The target is an SsgA family sporulation/cell division regulator from Streptomyces.

Target sequence: MSVVEQYTRAHIVTDAEDDPDAVRVVLRYDPDADPLSVQVGLPGPAEWTFSRSLLEDGLRAPAESGDVRVWPCGRVQAVLEFHSPEGVDVVQFDVKSLTRFLLRTYTAEPVRN

Starting minibinder sequence: SRAREAILKAIETGDADVIYKELLRQMRRDLSAAGGSPEERDAVSDRYRKYIAEVWKLFARQPPPEAAEKFRAWFLQQ

Predicted structure:
């Protein structure tokens, strides 16, 4: 029982000048299925799988792999881009929420040496 | 262009958060304008990622007024 599941609020970036409404997003890590990957579940619904290292790297400096891009957006926010044939979802997260999720994934790993 | 004018206006504030917000807003507009072309969408995303990486780099290393001035100079060469 090592699956990590975290519900968090995020903001979909729009071209409007007013702040977008927050949406509920699920962050998931299942080390039994793939200890190197994480999932992000967006409304609509869409689930994106990408490497945990991409998320780690993207919180420190812009990074990309495949259809997912992660970059810092100020000190307290980060942006994830999710590219599909239908378009690009640009989603803004609190860094604290992503960092908390990452820390939880580390405690869910089997210790090996 | 309208996007460049808006971004330059945001840079004048000297506030990284204002600059990031404007960059994201303009990226969304340019992504919408790219329509159904994956190649155009990727080009837009690459361009704005480059802008945001530069803001992050400059504001991490110096006080806000100096960082904003350097970003403006860099941005005008793009």
């Amino acid at each position: 029982m090592s699956v990590v599941e975290q519900y968090t609020r995020a903001h979909i970036v729009t071209d409007a000048e007013d702040d977008p409404d927050a949406v509920r997003v699920v962050l998931r890590y299942d080390p039994d299925a793939d200890p190197l990957s994480v999932q992000v579940g967006l409304p609509g619904p869409a689930e994106w799988t990408f490497s945990r290292s991409l998320l780690e790297d993207g919180l420190r400096a812009p990074a990309e792999s495949g259809d997912v891009r992660v970059w810092p957006c100020g000190r307290v926010q980060a942006v994830l881009e999710f590219h599909s044939p239908e378009g690009v979802d640009v989603v803004q997260f609190d860094v604290k929420s992503l960092t908390r999720f990452l820390l939880r994934t580390y405690t869910a790993e089997p210790v090996r040496n | 262009s309208r996007a460049r004018e808006a971004i330059l206006k945001a840079i004048e504030t000297g506030d990284a958060d204002v600059i990031y917000k404007e960059l994201l807003r303009q990226m969304r507009r340019d992504l919408s304008a790219a329509g159904g072309s994956p190649e155009e969408r990727d080009a837009v995303s690459d361009r704005y990622r480059k802008y945001i990486a530069e803001v992050w780099k400059l504001f991490a290393r110096q006080p806000p007024p100096e960082a904003a001035e350097k970003f403006r100079a860099w941005f005008l060469q793009q």

All structures and outcomes here are computed from models of the binding interface, not measured.

## Round 1: L24W

L24W, in the binder's second helix, is predicted to weaken binding. Leu24 sits against a hydrophobic patch formed by the target's Val13, Trp71, Cys73 and Val79. The variant cannot be placed reliably on the target, which suggests that the indole ring is too bulky for this space. The starting design remains the parent.

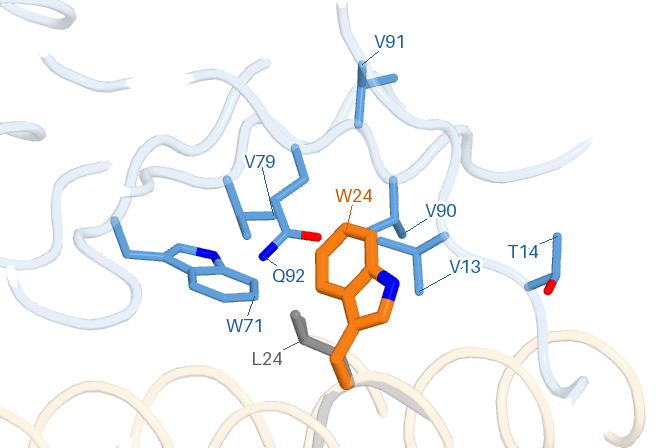
L24W overlaid on the parent's pose, with the old side chain in gray, the new one in orange and target residues, including Val13, Trp71 and Val79, in blue. Each close-up shows one of several predicted models, with close polar atoms joined by dashes; the discussion ignores those that don't recur across predictions.

## Round 2: R25M/R41L

The double change R25M/R41L underperforms in silico and is dropped. In the parent, Arg25 hydrogen-bonds to the backbone of target Asp15, and Arg41, in the third helix, to that of target Pro85. Neither new side chain can form such bonds, but the variant has no dependable pose, and the effects of the two changes cannot be separated.

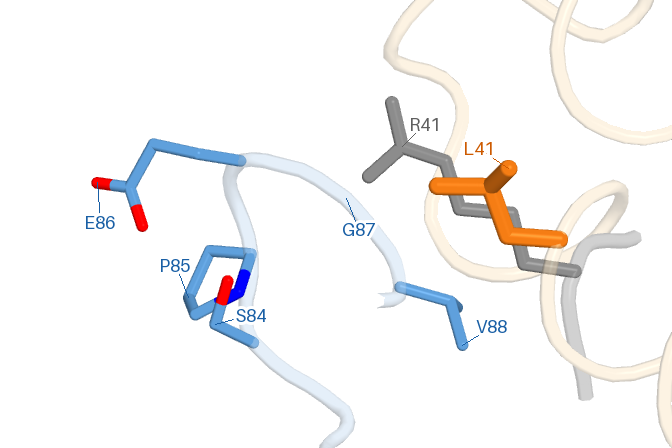
R41L beside the target segment from Ser84 to Val88.

## Round 3: K21R

K21R leaves predicted binding about the same, so the parent stands. Lys21, in the second helix, forms a salt bridge with target Asp19, whereas arginine finds no stable partner despite keeping the charge. That salt bridge therefore appears to contribute little.

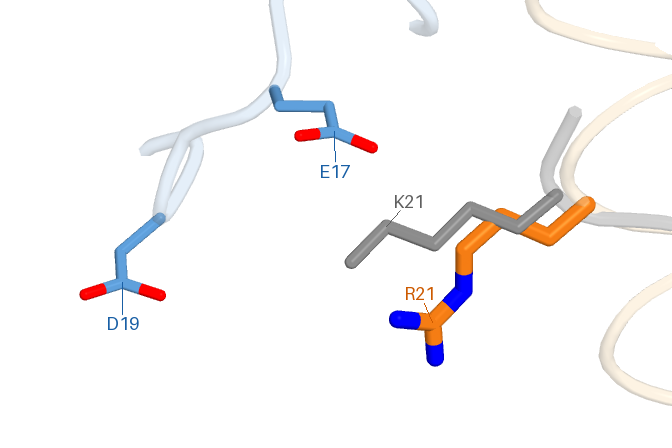
K21R with target Glu17 and Asp19.

## Round 4: M27L

With M27L, the design performs on a par with the parent in silico, and the change is not kept. Methionine and leucine both reach from the second helix to the target's Trp71 and Val90, so either aliphatic side chain seems able to cover this surface.

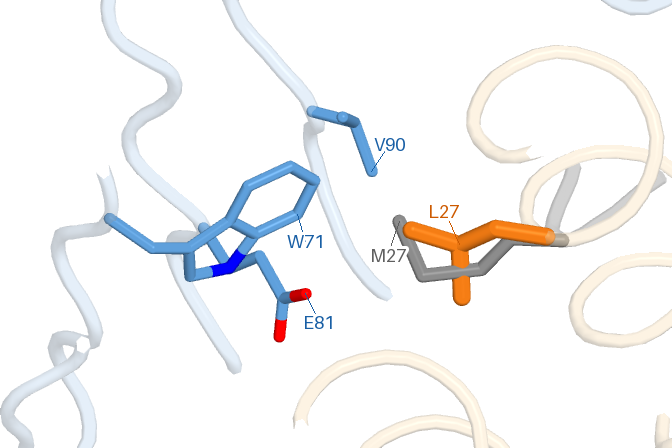
M27L with target Trp71, Glu81 and Val90.

## Round 5: R41A

R41A has no clear effect on predicted binding and is set aside. Alanine gives up the hydrogen bond to the target's Pro85 backbone and the contact with Gly87, and only grazes Val88. Binder Arg49 also loses contact with target Trp71. Arg41 thus looks dispensable, which hints that its removal alone does not explain round 2.

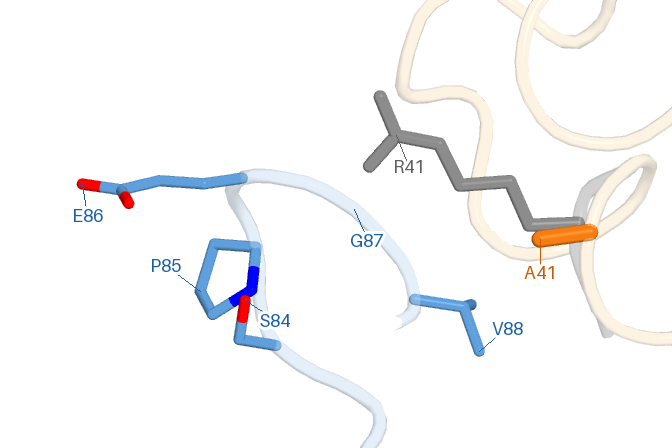
R41A near target Pro85, Gly87 and Val88.

## Round 6: R41H

Computed binding is essentially unchanged by R41H, and Arg41 stays. Histidine still rests against the target's Gly87 and Val88 but lacks the hydrogen bond to Pro85. As with alanine, losing that bond carries no evident cost.

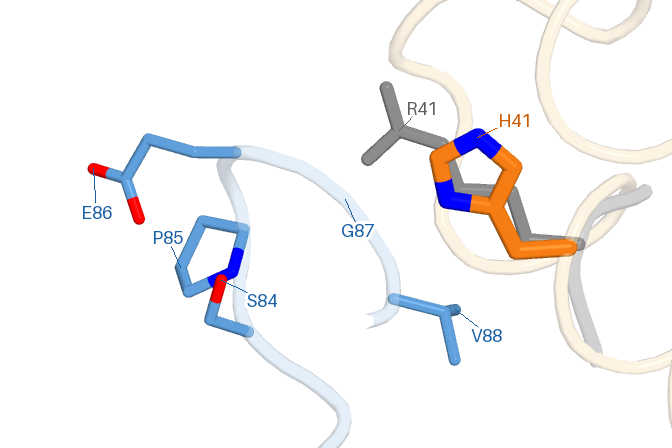
R41H alongside target residues Ser84 to Val88.

## Round 7: A53V

A53V, in the third helix, matches the parent in silico and is not adopted. Valine touches target Pro62 just as alanine does. Elsewhere, binder Asp46 moves away from the like charge of target Glu64, while binder Arg41 and Arg49 lose their packing against target Val88 and Trp71, respectively. These shifts may be minor or may cancel.

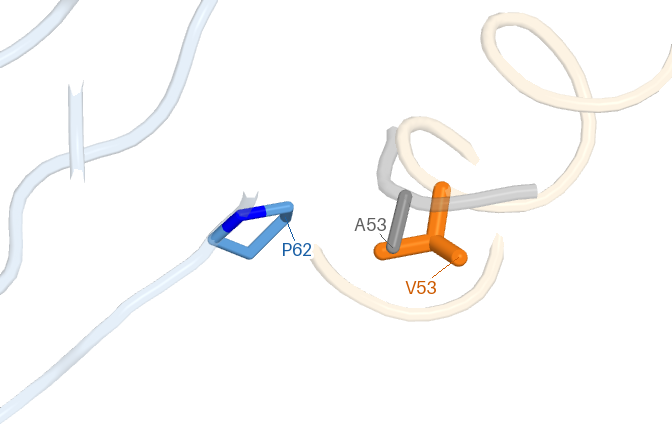
A53V next to target Pro62.

## Round 8: R29M/R41M

R29M/R41M is predicted to weaken binding, and the parent is retained. Arg29, in the second helix, lies against target Asp15, so methionine removes a positive charge near an acidic loop. The tolerance of alanine and histidine at position 41 casts suspicion on R29M, but neither change is tested alone, and the variant gives no trustworthy pose to inspect.

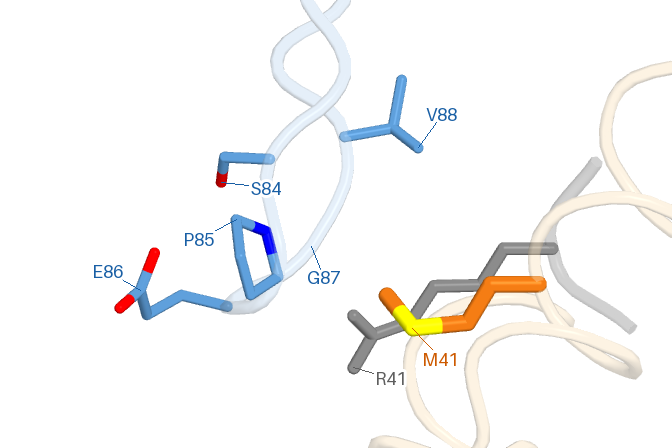
R41M with the target stretch from Ser84 to Val88.

## Round 9: M27F

M27F neither strengthens nor weakens predicted binding appreciably, so Met27 remains. Phenylalanine keeps the contacts with target Trp71 and Val90 and extends to Glu81, while binder Arg49 comes away from Trp71. Together with round 4, this suggests that position 27 accepts hydrophobic side chains of varied shape.

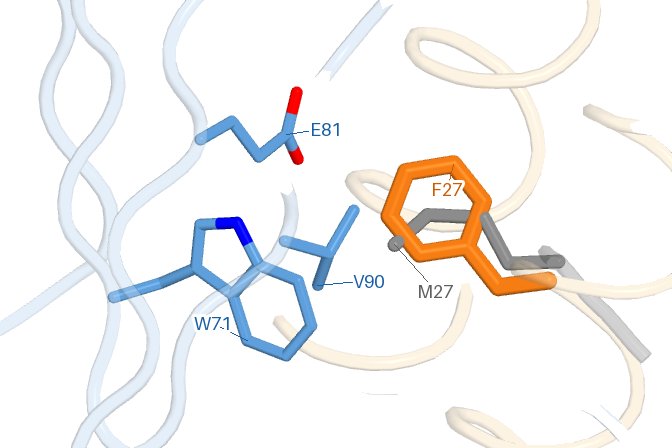
M27F among target Trp71, Glu81 and Val90.

## Round 10: R28V/S32K

R28V/S32K, both in the second helix, outperforms the parent in silico and replaces it. Val28 preserves the packing against the target's Val13, Thr14 and Asp15, and trades a hydrogen bond to the Val88 backbone for contact with Val90. Ser32 has no consistent partner, whereas Lys32 forms a salt bridge with target Asp15. Better hydrophobic fit, charge pairing or both could account for the gain.

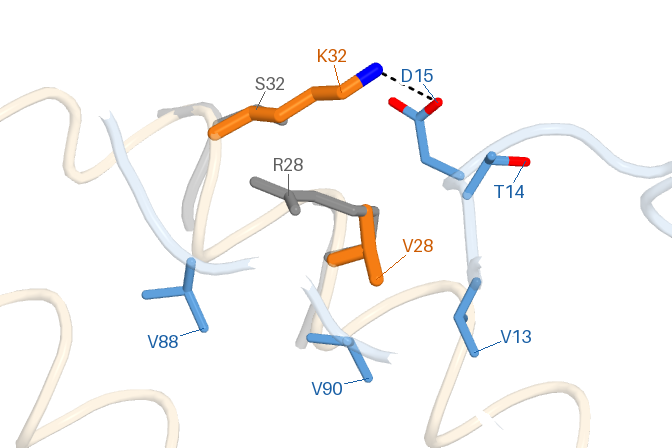
R28V/S32K with target Val13, Thr14, Asp15, Val88 and Val90.

## Round 11: I52V

I52V, in the third helix, is predicted to strengthen binding and is carried forward. Isoleucine contacts the target's Trp71 and Cys73, while valine, one carbon smaller, touches only Trp71 in this model. A shorter side chain may let the helix settle more comfortably, but the contacts alone do not explain the improvement.

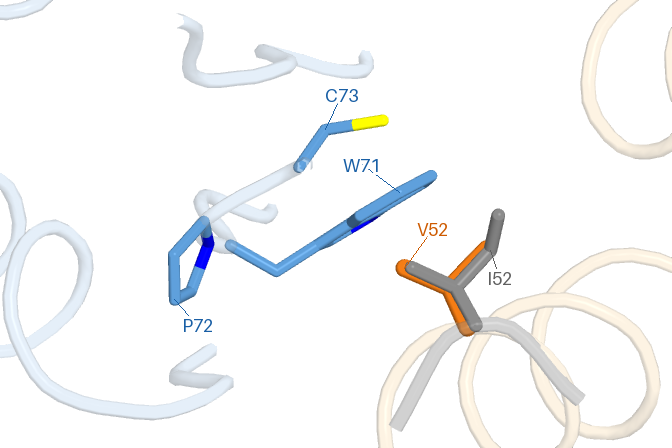
I52V beside target Trp71, Pro72 and Cys73.

## Round 12: W56N

W56N outperforms the parent by a large margin in silico, and this variant becomes the new parent. Trp56, farther along the third helix, merely leans on target Gly74. Asparagine instead hydrogen-bonds to the backbone of target Pro72 and Gly74. A compact amide probably suits these exposed polar main-chain groups much better than a large aromatic ring does.

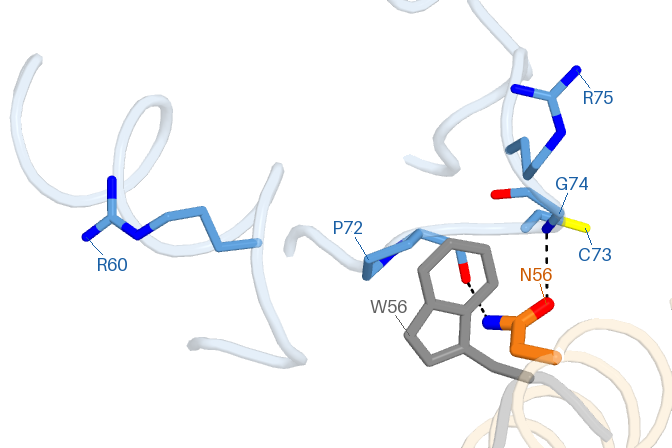
W56N with target Arg60 and residues Pro72 to Arg75.

## Round 13: R49P

R49P makes little difference to predicted binding and is not retained. Arg49, in the third helix, pairs with target Glu64 and touches Trp71, but also lies near the positive Arg69. Proline contacts target Pro62 and Trp71, and binder Ser45 rearranges its bonding to Arg69 and gains a hydrogen bond to target His83. Reduced repulsion and the new contacts may offset the lost salt bridge and proline's usual cost in a helix.

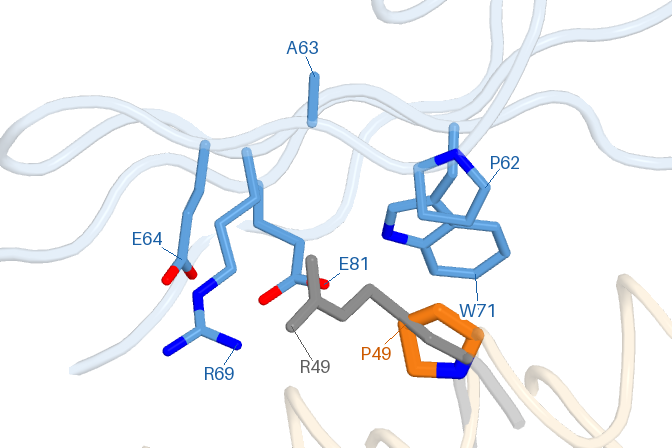
R49P near target Pro62, Glu64, Arg69 and Trp71.

## Round 14: S45L/V52I

The S45L/V52I variant underperforms in silico and is discarded. Ser45, in the third helix, hydrogen-bonds to the target's Arg69 and Glu81, whereas leucine only rests against Glu81. Binder Arg49 gains a salt bridge to Glu81, but binder Met27, Leu31 and Arg41 lose contacts. Position 52 touches target Trp71 and Cys73 with either residue. Losing serine's bonds is a plausible cause, although V52I also reverses the favorable change of round 11.

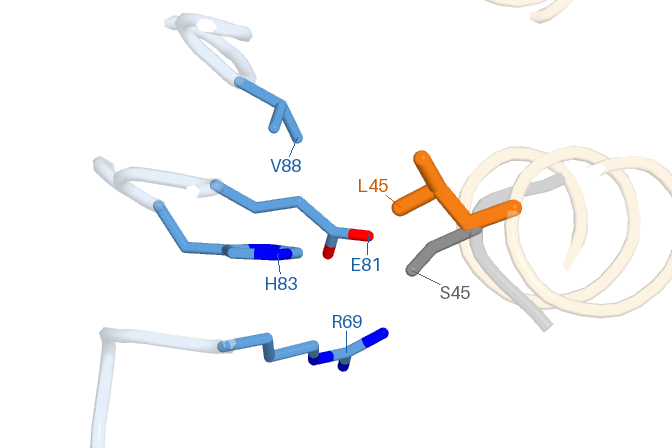
S45L with target Arg69, Glu81, His83 and Val88.

## Round 15: K32D

Predicted binding holds roughly steady with K32D, and Lys32 is kept. Aspartate loses the salt bridge to target Asp15, but binder Arg25 gains a hydrogen bond to that residue's backbone and binder Arg29 moves against it. These arginines may compensate, and the Lys32 salt bridge does not appear essential.

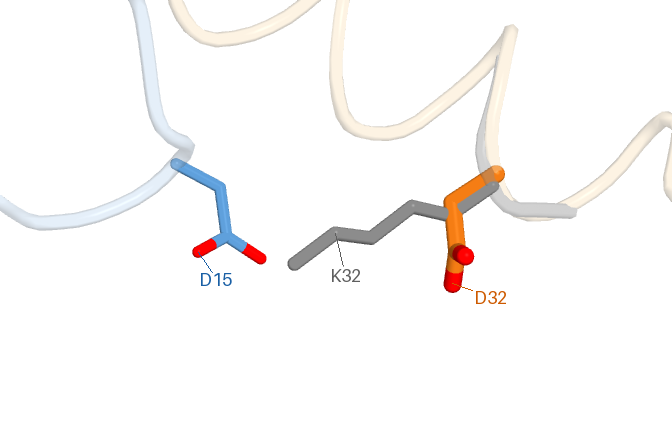
K32D and target Asp15.

## Round 16: L24K

L24K comes out level with the parent in silico and is not taken up. Lysine keeps the contacts with target Val13 and Cys73, loses Trp71 and Val79, and hydrogen-bonds to Gln92. Its slim, flexible chain presumably supplies some packing while its amine reaches a polar partner. This points to size or shape as the difficulty with tryptophan in round 1.

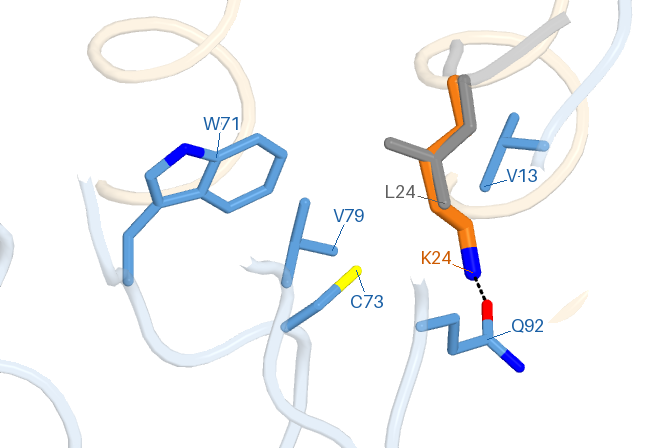
L24K with target Val13, Trp71, Cys73, Val79 and Gln92.

## Best design and target preferences

The best design is the round 12 variant, R28V/S32K/I52V/W56N, which far outperforms the starting design in silico and has a confidently predicted interface.

Final sequence: SRAREAILKAIETGDADVIYKELLRQMVRDLKAAGGSPEERDAVSDRYRKYVAEVNKLFARQPPPEAAEKFRAWFLQQ

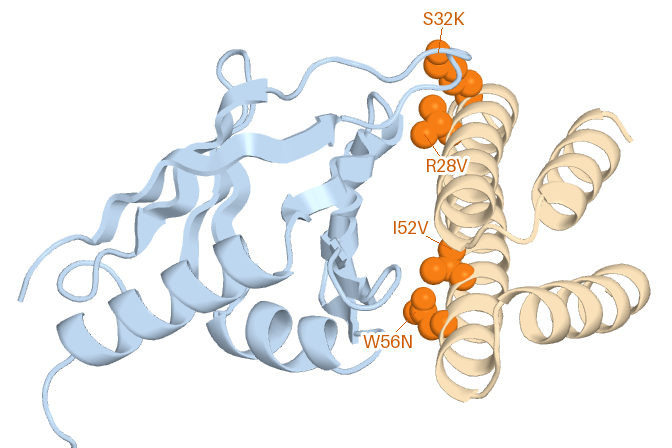
The whole final complex, with the target in pale blue, the binder in pale orange and side chains that differ from the start as orange spheres.

The predictions favor a binder whose second and third helices cover the target's Val13, Trp71, Cys73, Val79 and Val90 with moderately sized hydrophobic side chains, here Leu24, Met27, Val28 and Val52, flanked by Tyr20 and Leu31. Position 27 also accepts leucine or phenylalanine, position 24 tolerates lysine, and position 52 does better with valine than isoleucine.

Around this patch, the models favor small polar groups. The clearest case is binder Asn56, bonded to the target backbone at Pro72 and Gly74. Binder Ser45 may serve similarly at target Arg69 and Glu81. Basic residues facing target Asp15 seem useful as a group, although Lys32 is replaceable. The single changes tried at binder positions 21, 41, 49 and 53 make little difference.

The predictions argue against tryptophan at binder positions 24 and 56. Less certainly, because the evidence comes from paired changes, they also disfavor hydrophobic replacements for Arg25, Arg29 and Ser45.